User: A tryptophan lies in the pocket of FK506-binding protein 2 from Candida glabrata. How does this nanobody meet it?

Target: SKSKSDGLKFEITKKIPISKCKLKALPGDMVSVHYTGSLAENGKVFDSSLRRNEPIQFKLGAGQVIAGWEQGITGMCLGEKRTLHIPPELAYGSRGAGGVIPPNAVLDFDVELVDIARN

Starting nanobody: EVQLVESGGGLVQPGGSLRLSCAASGFISSFSYMAWYRQAPGKGRELVAGIDLDGDTNYADSVKGRFTISRDNAKNTLYLQMNSLRPEDTAVYYCAAFKYVVYGPSAEPNYWGQGTLVTVSS

Predicted complex (target, then binder):
């Protein structure tokens, strides 16, 4: 069978109607995202911007975040929510991340696009 | 800018104890994960112990039962209590912090201290 690297999967958990989707996230945008990340294998939450009450801000398409986020956030409408199911090839692979992410971990992220700054 | 400064290292006999401290210039409650790493001469840097925002801890197998990581948000300080020290624990110990786990193409800590030397005499 195919490897577990079938690519990114996601569900839209809050859809923005087309008539209200005035702006979609594109590479080059400065985006602000609220998120909760968990290990798919056991549901352990390893990070959440909601605990800090502070979204993460980064430039989309600039390699500042894991590849699964770059793929999963591109194309989101402002205000949209998704659950991202990220295979290890689009996250931290066989290395993991310190003691936080074990090797070969599949990651689930609930994400909300809360701002887009475009110049 | 966040700065991490370790202290508490020194020379100790096998079977002894030391307590390492890591003072932060920023609020440690804002980090998703903090950890102690160590680097013995001629070896790579390895994770020793970590603690997340929920207080859940993890330890390298080589130190389980002997080392305890803790944090004191009021004092803005991370600790490593090292008991039953062995010569193989000799290393430079580094404090490290992750503000955002997703940040960066590789999962390296966002901030590192300068290190504190622990020598366990044989």
């Amino acid at each position: 069978s195919k490897s577990k690297s079938d690519g990114l999967k996601f569900e839209i958990t809050k859809k923005i109607p087309i008539s209200k989707c005035k702006l979609k996230a594109l590479p080059g945008d400065m985006v602000s995202v609220h998120y909760t990340g968990s290990l798919a294998e056991n549901g352990k939450v390893f990070d959440s911007s909601l605990r800090r009450n502070e979204p993460i801000q980064f430039k989309l398409g600039a390699g500042q975040v894991i590849a699964g986020w770059e793929q999963g956030i591109t194309g989101m409408c402002l205000g949209e929510k998704r659950t991202l199911h990220i295979p290890p090839e689009l996250a931290y692979g066989s290395r993991g991340a310190g003691g936080v992410i074990p090797p070969n971990a599949v990651l689930d992220f609930d994400v909300e696009l809360v701002d887009i700054a475009r110049n | 800018e966040v700065q991490l400064v370790e202290s508490g290292g020194g020379l100790v006999q096998p079977g002894g104890s030391l307590r390492l401290s890591c003072a932060a210039s920023g609020f440690i409650s804002s980090f998703s994960y903090m950890a102690w790493y160590r680097q013995a001469p001629g070896k790579g840097r390895e994770l020793v112990a970590g603690i997340d925002l929920d207080g859940d801890t993890n330890y390298a197998d080589s130190v389980k039962g002997r080392f305890t990581i803790s944090r004191d948000n009021a004092k803005n300080t991370l600790y490593l209590q090292m008991n039953s020290l062995r010569p193989e624990d000799t290393a430079v110990y580094y404090c490290a912090a992750f503000k955002y786990v997703v940040y960066g193409p590789s999962a390296e800590p966002n901030y590192w201290g300068q290190g504190t030397l622990v020598t366990v005499s044989s």

Model: The structures and outcomes here are model predictions, so experiments might show something different. With each chain numbered sequentially, the binder's CDR3 places V102 against that tryptophan, target W69, and against F109. Binder V101 touches target F46, D47, V100 and I101, while the aspartates of CDR2 form salt bridges with target K44 and R51.

User: Taking that nanobody as the reference, what does K99->R/Y103->R do in its CDR3?

Model: K99 has a backbone hydrogen bond with target R52, and Y103 grazes target I56, Q64 and Y92. Predicted binding is reduced. No reliable pose emerges, so contacts cannot explain why.

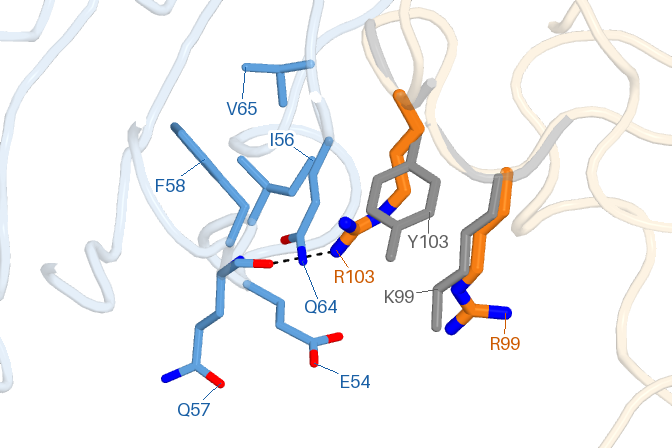
K99->R/Y103->R near target E54, I56 and Q64, with old side chains gray, new ones orange and target residues blue. Only one of the repeated predictions is pictured each time, with dashes for its possible hydrogen bonds; the text follows the consensus of the predictions, so the two can differ.

User: What about S30->Q/Y33->L in CDR1?

Model: S30 brushes target R52, while Y33 rests on target G99 and V100. The design scores level with the reference and is not kept. Q30 packs against R52 with a backbone hydrogen bond, and L33 meets target G98 and V100. Gains and losses elsewhere may cancel.

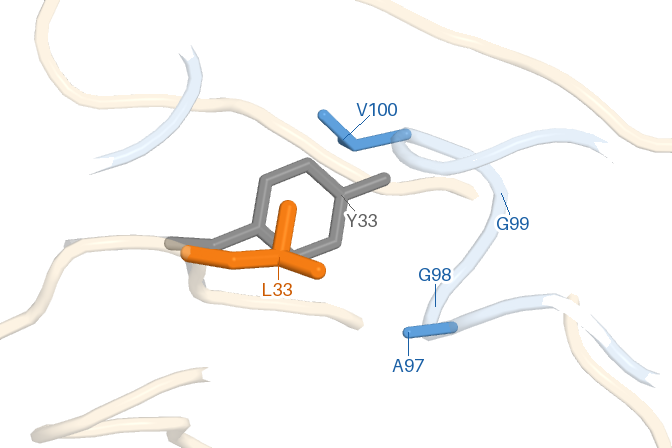
Y33->L beside target G98, G99 and V100.

User: And S30->R/K99->R?

Model: Both original residues meet target R52, S30 only faintly. Predicted affinity decreases, and the pose is uncertain. K99->R has now appeared in both weaker designs, making it a suspect, though it is not isolated.

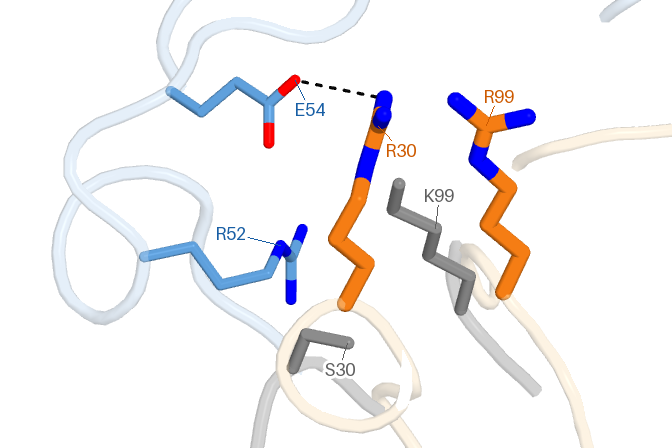
S30->R/K99->R near target R52 and E54.

User: How does Y100->F/V101->I/Y103->R fare in CDR3?

Model: Y100 lies against target R52 and I56, V101 occupies the hydrophobic patch around target F46, and Y103 makes only glancing contact. Predicted binding is essentially unchanged, so the reference stays. F100 adds target Y35, the isoleucine keeps valine's contacts, and R103 lies along target I56 and hydrogen bonds to the Q57 backbone. The side chains seem tolerated, but added contacts need not bring a gain.

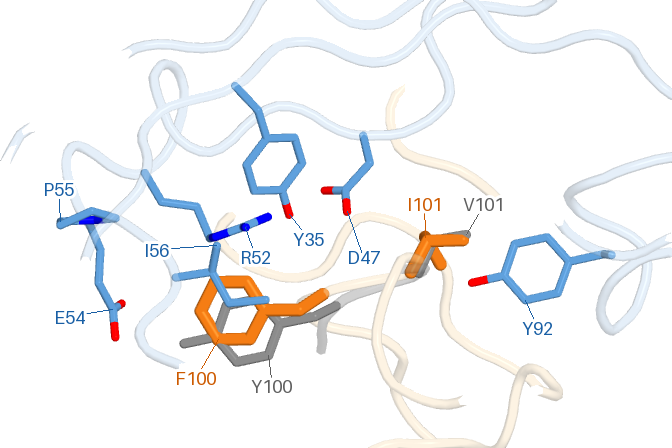
Y100->F/V101->I among target Y35, D47, R52, I56 and Y92.

User: What happens with S30->R/Y100->P?

Model: S30 skims target R52, and Y100 covers R52 and I56. This design is predicted to bind worse, with no dependable pose. Proline removes the aromatic surface and constrains the backbone, either of which could unsettle CDR3.

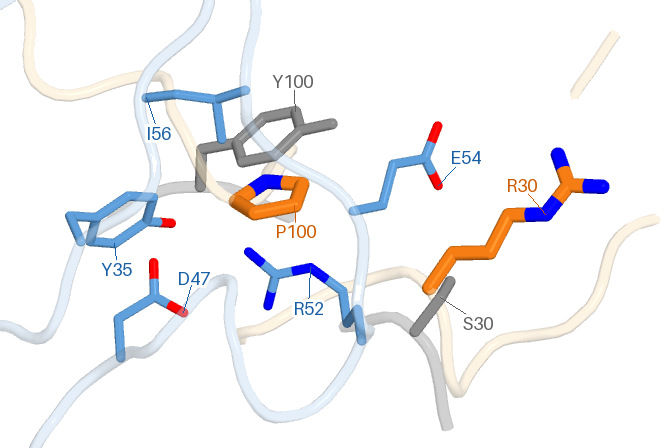
S30->R/Y100->P near target R52, E54 and I56.

User: And N58->H/Y103->Q?

Model: N58 in CDR2 just reaches target G99, and Y103 lightly touches target I56, Q64 and Y92. The design scores slightly below the reference. Its placement is unresolved, leaving the small loss unexplained.

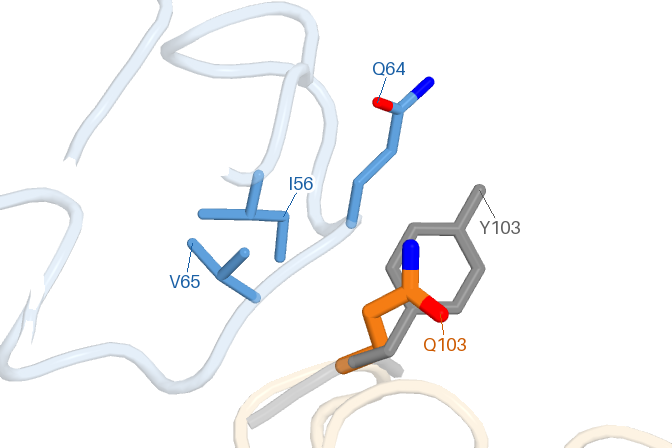
Y103->Q beside target I56, Q64 and V65.

User: What does S30->R/G104->S/S106->D do?

Model: S30 grazes target R52. In CDR3, G104 shares a backbone-to-backbone hydrogen bond with target Q64, and S106 brushes target Y92. Predicted binding is reduced. Without a trustworthy structure, no single substitution can be blamed.

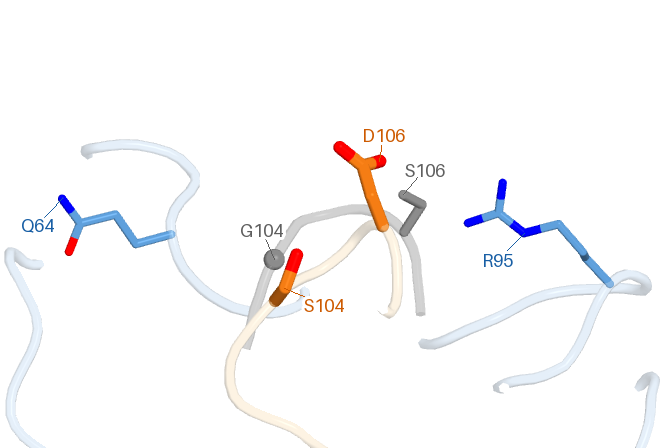
G104->S/S106->D near target Q64 and R95.

User: How about S32->M/F98->N?

Model: S32 in CDR1 sits against target D47, while F98 in CDR3 has no consistent target contact. Predicted affinity decreases, and the binder has no clear placement. Methionine may crowd D47, or losing the phenylalanine may weaken the base of CDR3.

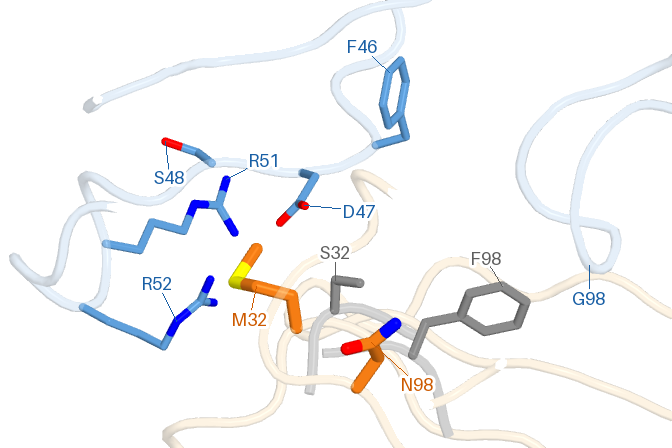
S32->M/F98->N near target D47, R52 and G98.

User: And S30->R/Y103->R/A107->G?

Model: S30 and Y103 hardly engage the target, whereas A107 in CDR3 rests on target Y92 and A97. Predicted binding is improved, and this design becomes the reference. R30 gains packing and a backbone hydrogen bond with target R52, plus a salt bridge to E54. R103 lies on target I56 and bonds to the Q57 backbone. G107 makes only light contact, while binder F98 now reaches target A97 and V100.

Arginine offers a long stem for packing and a charged, hydrogen-bonding tip. Yet each arginine appears earlier without a gain, so the benefit may depend on their pairing or on the room glycine leaves.

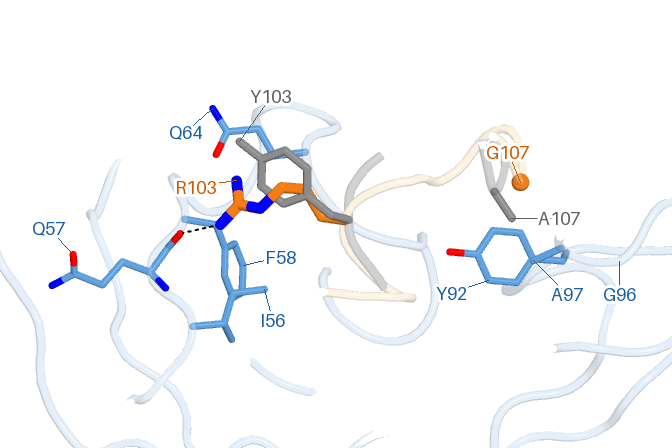
Y103->R/A107->G among target I56, Q57, Y92 and A97.

User: From there, what does D52->E/E108->Q do?

Model: Binder D52 in CDR2 forms a salt bridge with target K44, and E108 in CDR3 has no lasting target contact. The design probably scores below the reference and is dropped. E52 keeps the bridge and Q108 stays unengaged, so the contacts show no cause.

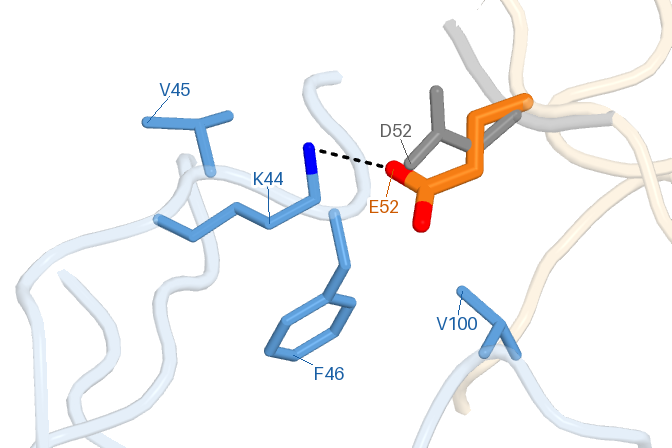
D52->E near target K44 and F46.

User: What about S32->F/Y100->R?

Model: In this reference S32 touches and hydrogen bonds to target D47, and Y100 rests on target R52 and I56. Predicted affinity decreases sharply, with no reliable pose. Phenylalanine lacks serine's hydroxyl and may not fit, while the arginine could be repelled by R52.

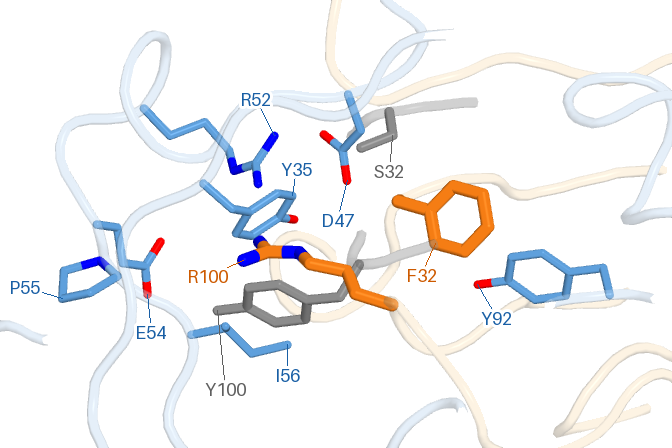
S32->F/Y100->R near target D47, R52 and I56.

User: And S32->R/K99->W?

Model: S32 bonds to target D47, and K99 has its backbone hydrogen bond with target R52. The design scores far below the reference, and its geometry is doubtful. Arginine might seem a natural partner for D47, but bulk at either position may outweigh any charge attraction.

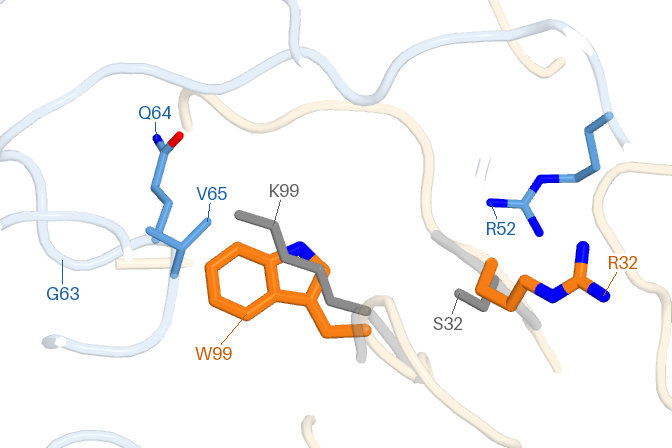
S32->R/K99->W near target R52, G63, Q64 and V65, with the old binder laid onto the new pose.

User: How does S32->H/N58->L/V102->I fare?

Model: S32 bonds to target D47, and N58 now rests on target G99. V102 nestles against target I66, W69 and F109, its backbone bonded to that of I66. Predicted binding is greatly reduced, with no settled pose. Every design enlarging S32 has lost ground, suggesting tight space there, although isoleucine could also overfill the pocket.

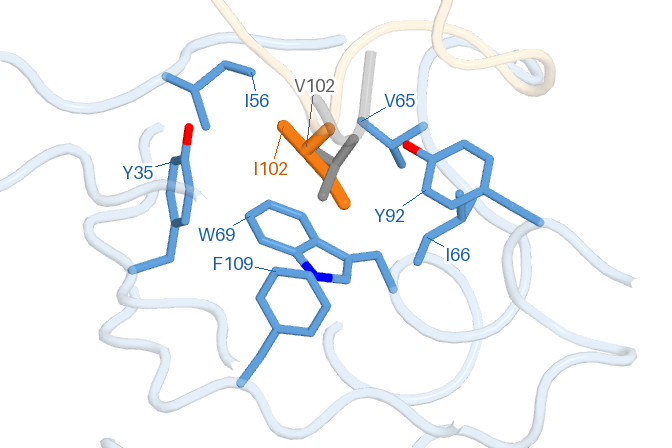
V102->I among target Y35, I66, W69 and F109.

User: What happens with Y100->F/G104->S?

Model: Y100 contacts target R52 and I56, and G104 now has a backbone hydrogen bond with target Y92. This design is predicted to bind better and becomes the reference. Both positions keep those contacts, and F100 adds target Y35. Binder P105 gains target Q64, while V101 loses packing against target D47 and I101.

Shedding the hydroxyl may let the ring settle by Y35, and serine may steady the loop. Both substitutions appear earlier in designs without a gain, so context probably matters.

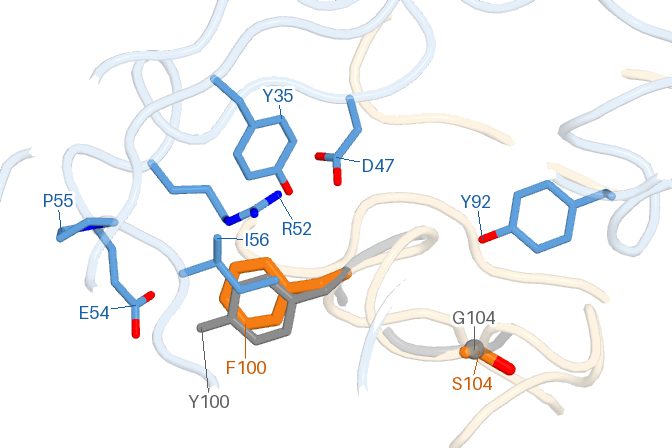
Y100->F/G104->S near target Y35, R52, I56 and Y92.

User: And F100->Y/V101->L?

Model: F100 touches target Y35, R52 and I56, while V101 meets target Y92 and V100. Predicted affinity is about the same, and the reference stays. Y100 gives up Y35, whereas L101 contacts target F46, V100 and I101. Position 101 seems to accept several aliphatic shapes, though opposing effects could be hidden.

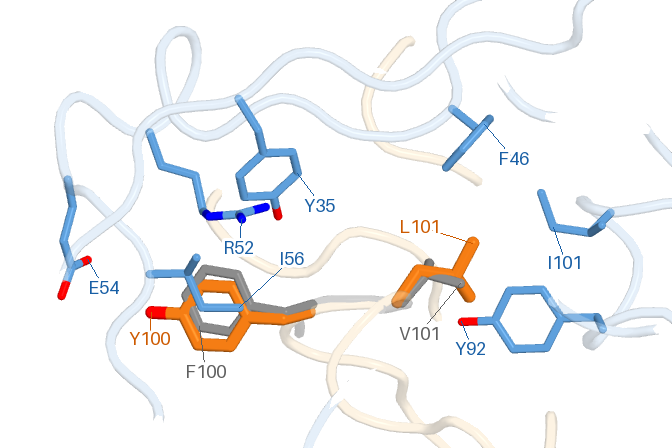
F100->Y/V101->L among target Y35, F46, Y92 and I101.

User: What about R103->L/S106->D?

Model: R103 lies against target I56, F58 and Q64 and bonds to the Q57 backbone. S106 has a backbone hydrogen bond with target R95. The design scores roughly level and is not adopted. L103 retains I56 and D106 retains the R95 bond, suggesting that a positive charge at 103 is dispensable here.

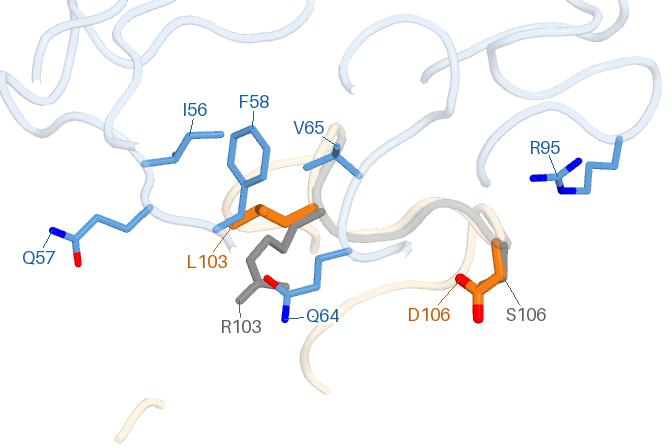
R103->L/S106->D near target I56, Q57, F58 and R95.

User: And L53->I/S106->D?

Model: L53 in CDR2 skims target D47, S48, R51 and R52, and S106 bonds with target R95. Predicted binding is about unchanged, so the reference holds. The pose shifts: I53 packs against target V45, F46, D47 and R51, and D106 forms a salt bridge with R95. However, binder R30 loses its hold on target R52 and Y33 leaves target G99, which may offset those gains.

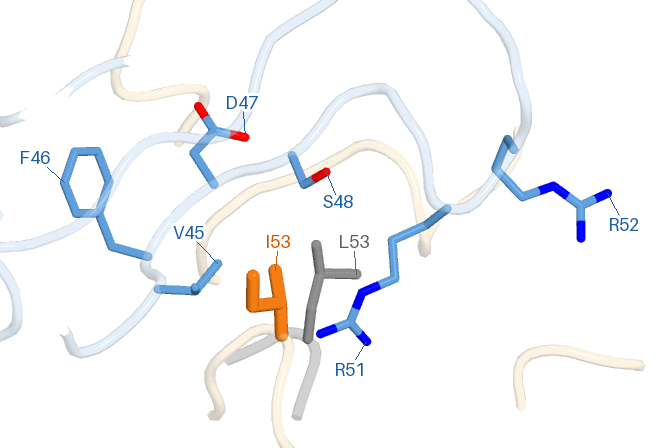
L53->I beside target V45, F46, D47 and R51.

User: What does F98->W/F100->W do?

Model: F98 rests on target A97 and V100, and F100 on target Y35, R52 and I56. Predicted affinity increases slightly, making this the reference. W98 lies against target G98, and W100 keeps only I56. Elsewhere, binder S32 gains hydrogen bonds to target D47 and R52, and V101 regains target I101. The larger rings may help indirectly by reseating their neighbors, but neither can be credited alone.

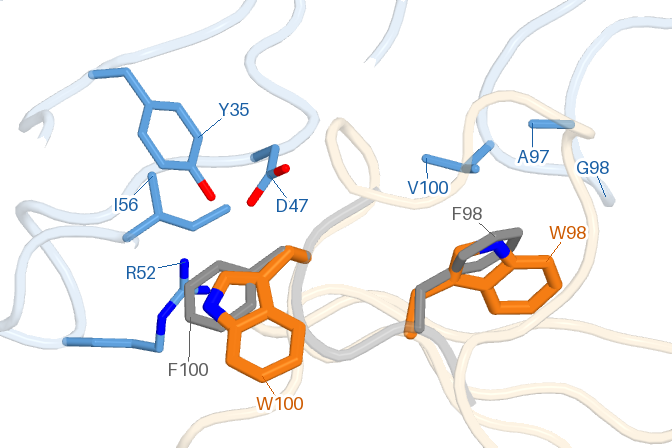
F98->W/F100->W near target Y35, I56, G98 and V100.

User: Which design is best overall?

Model: That latest reference, which carries S30->R/F98->W/Y100->W/Y103->R/G104->S/A107->G. It is predicted to bind far better than the start, with moderate confidence in its interface.

Final nanobody: EVQLVESGGGLVQPGGSLRLSCAASGFISRFSYMAWYRQAPGKGRELVAGIDLDGDTNYADSVKGRFTISRDNAKNTLYLQMNSLRPEDTAVYYCAAWKWVVRSPSGEPNYWGQGTLVTVSS

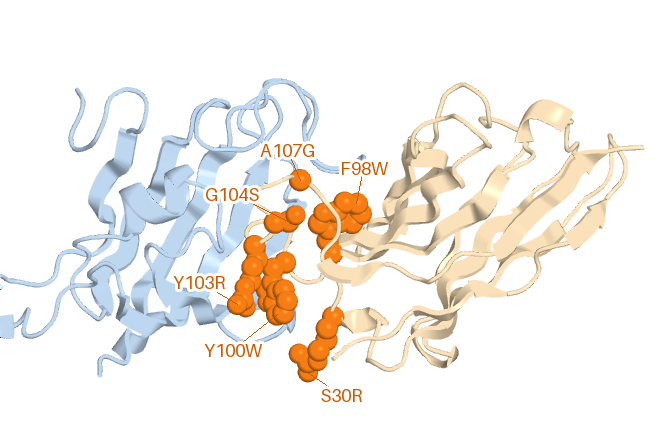
The final complex, with the target pale blue, the binder pale orange and side chains that differ from the start as orange spheres.

User: What does this target want from a binder?

Model: The predictions favor a hydrophobic CDR3 tip anchored by backbone hydrogen bonds. Binder V102 sits against target Y35, I66, W69 and F109, with an aliphatic residue at 101 beside target F46 and Y92. Aromatic rings at binder 98 and 100 suit the target's glycine-rich loop and I56, respectively.

Around that core, they favor arginines at binder 30 and 103 together with glycine at 107, although leucine appears tolerated at 103. Serine suits 104 in the later designs, and the CDR2 aspartates complement target K44 and R51. Small, polar S32 stays beside target D47.

The predictions disfavor designs that enlarge S32, replace K99 with arginine or tryptophan, or put proline or arginine at 100. All these substitutions come in combinations, so each preference is an inference.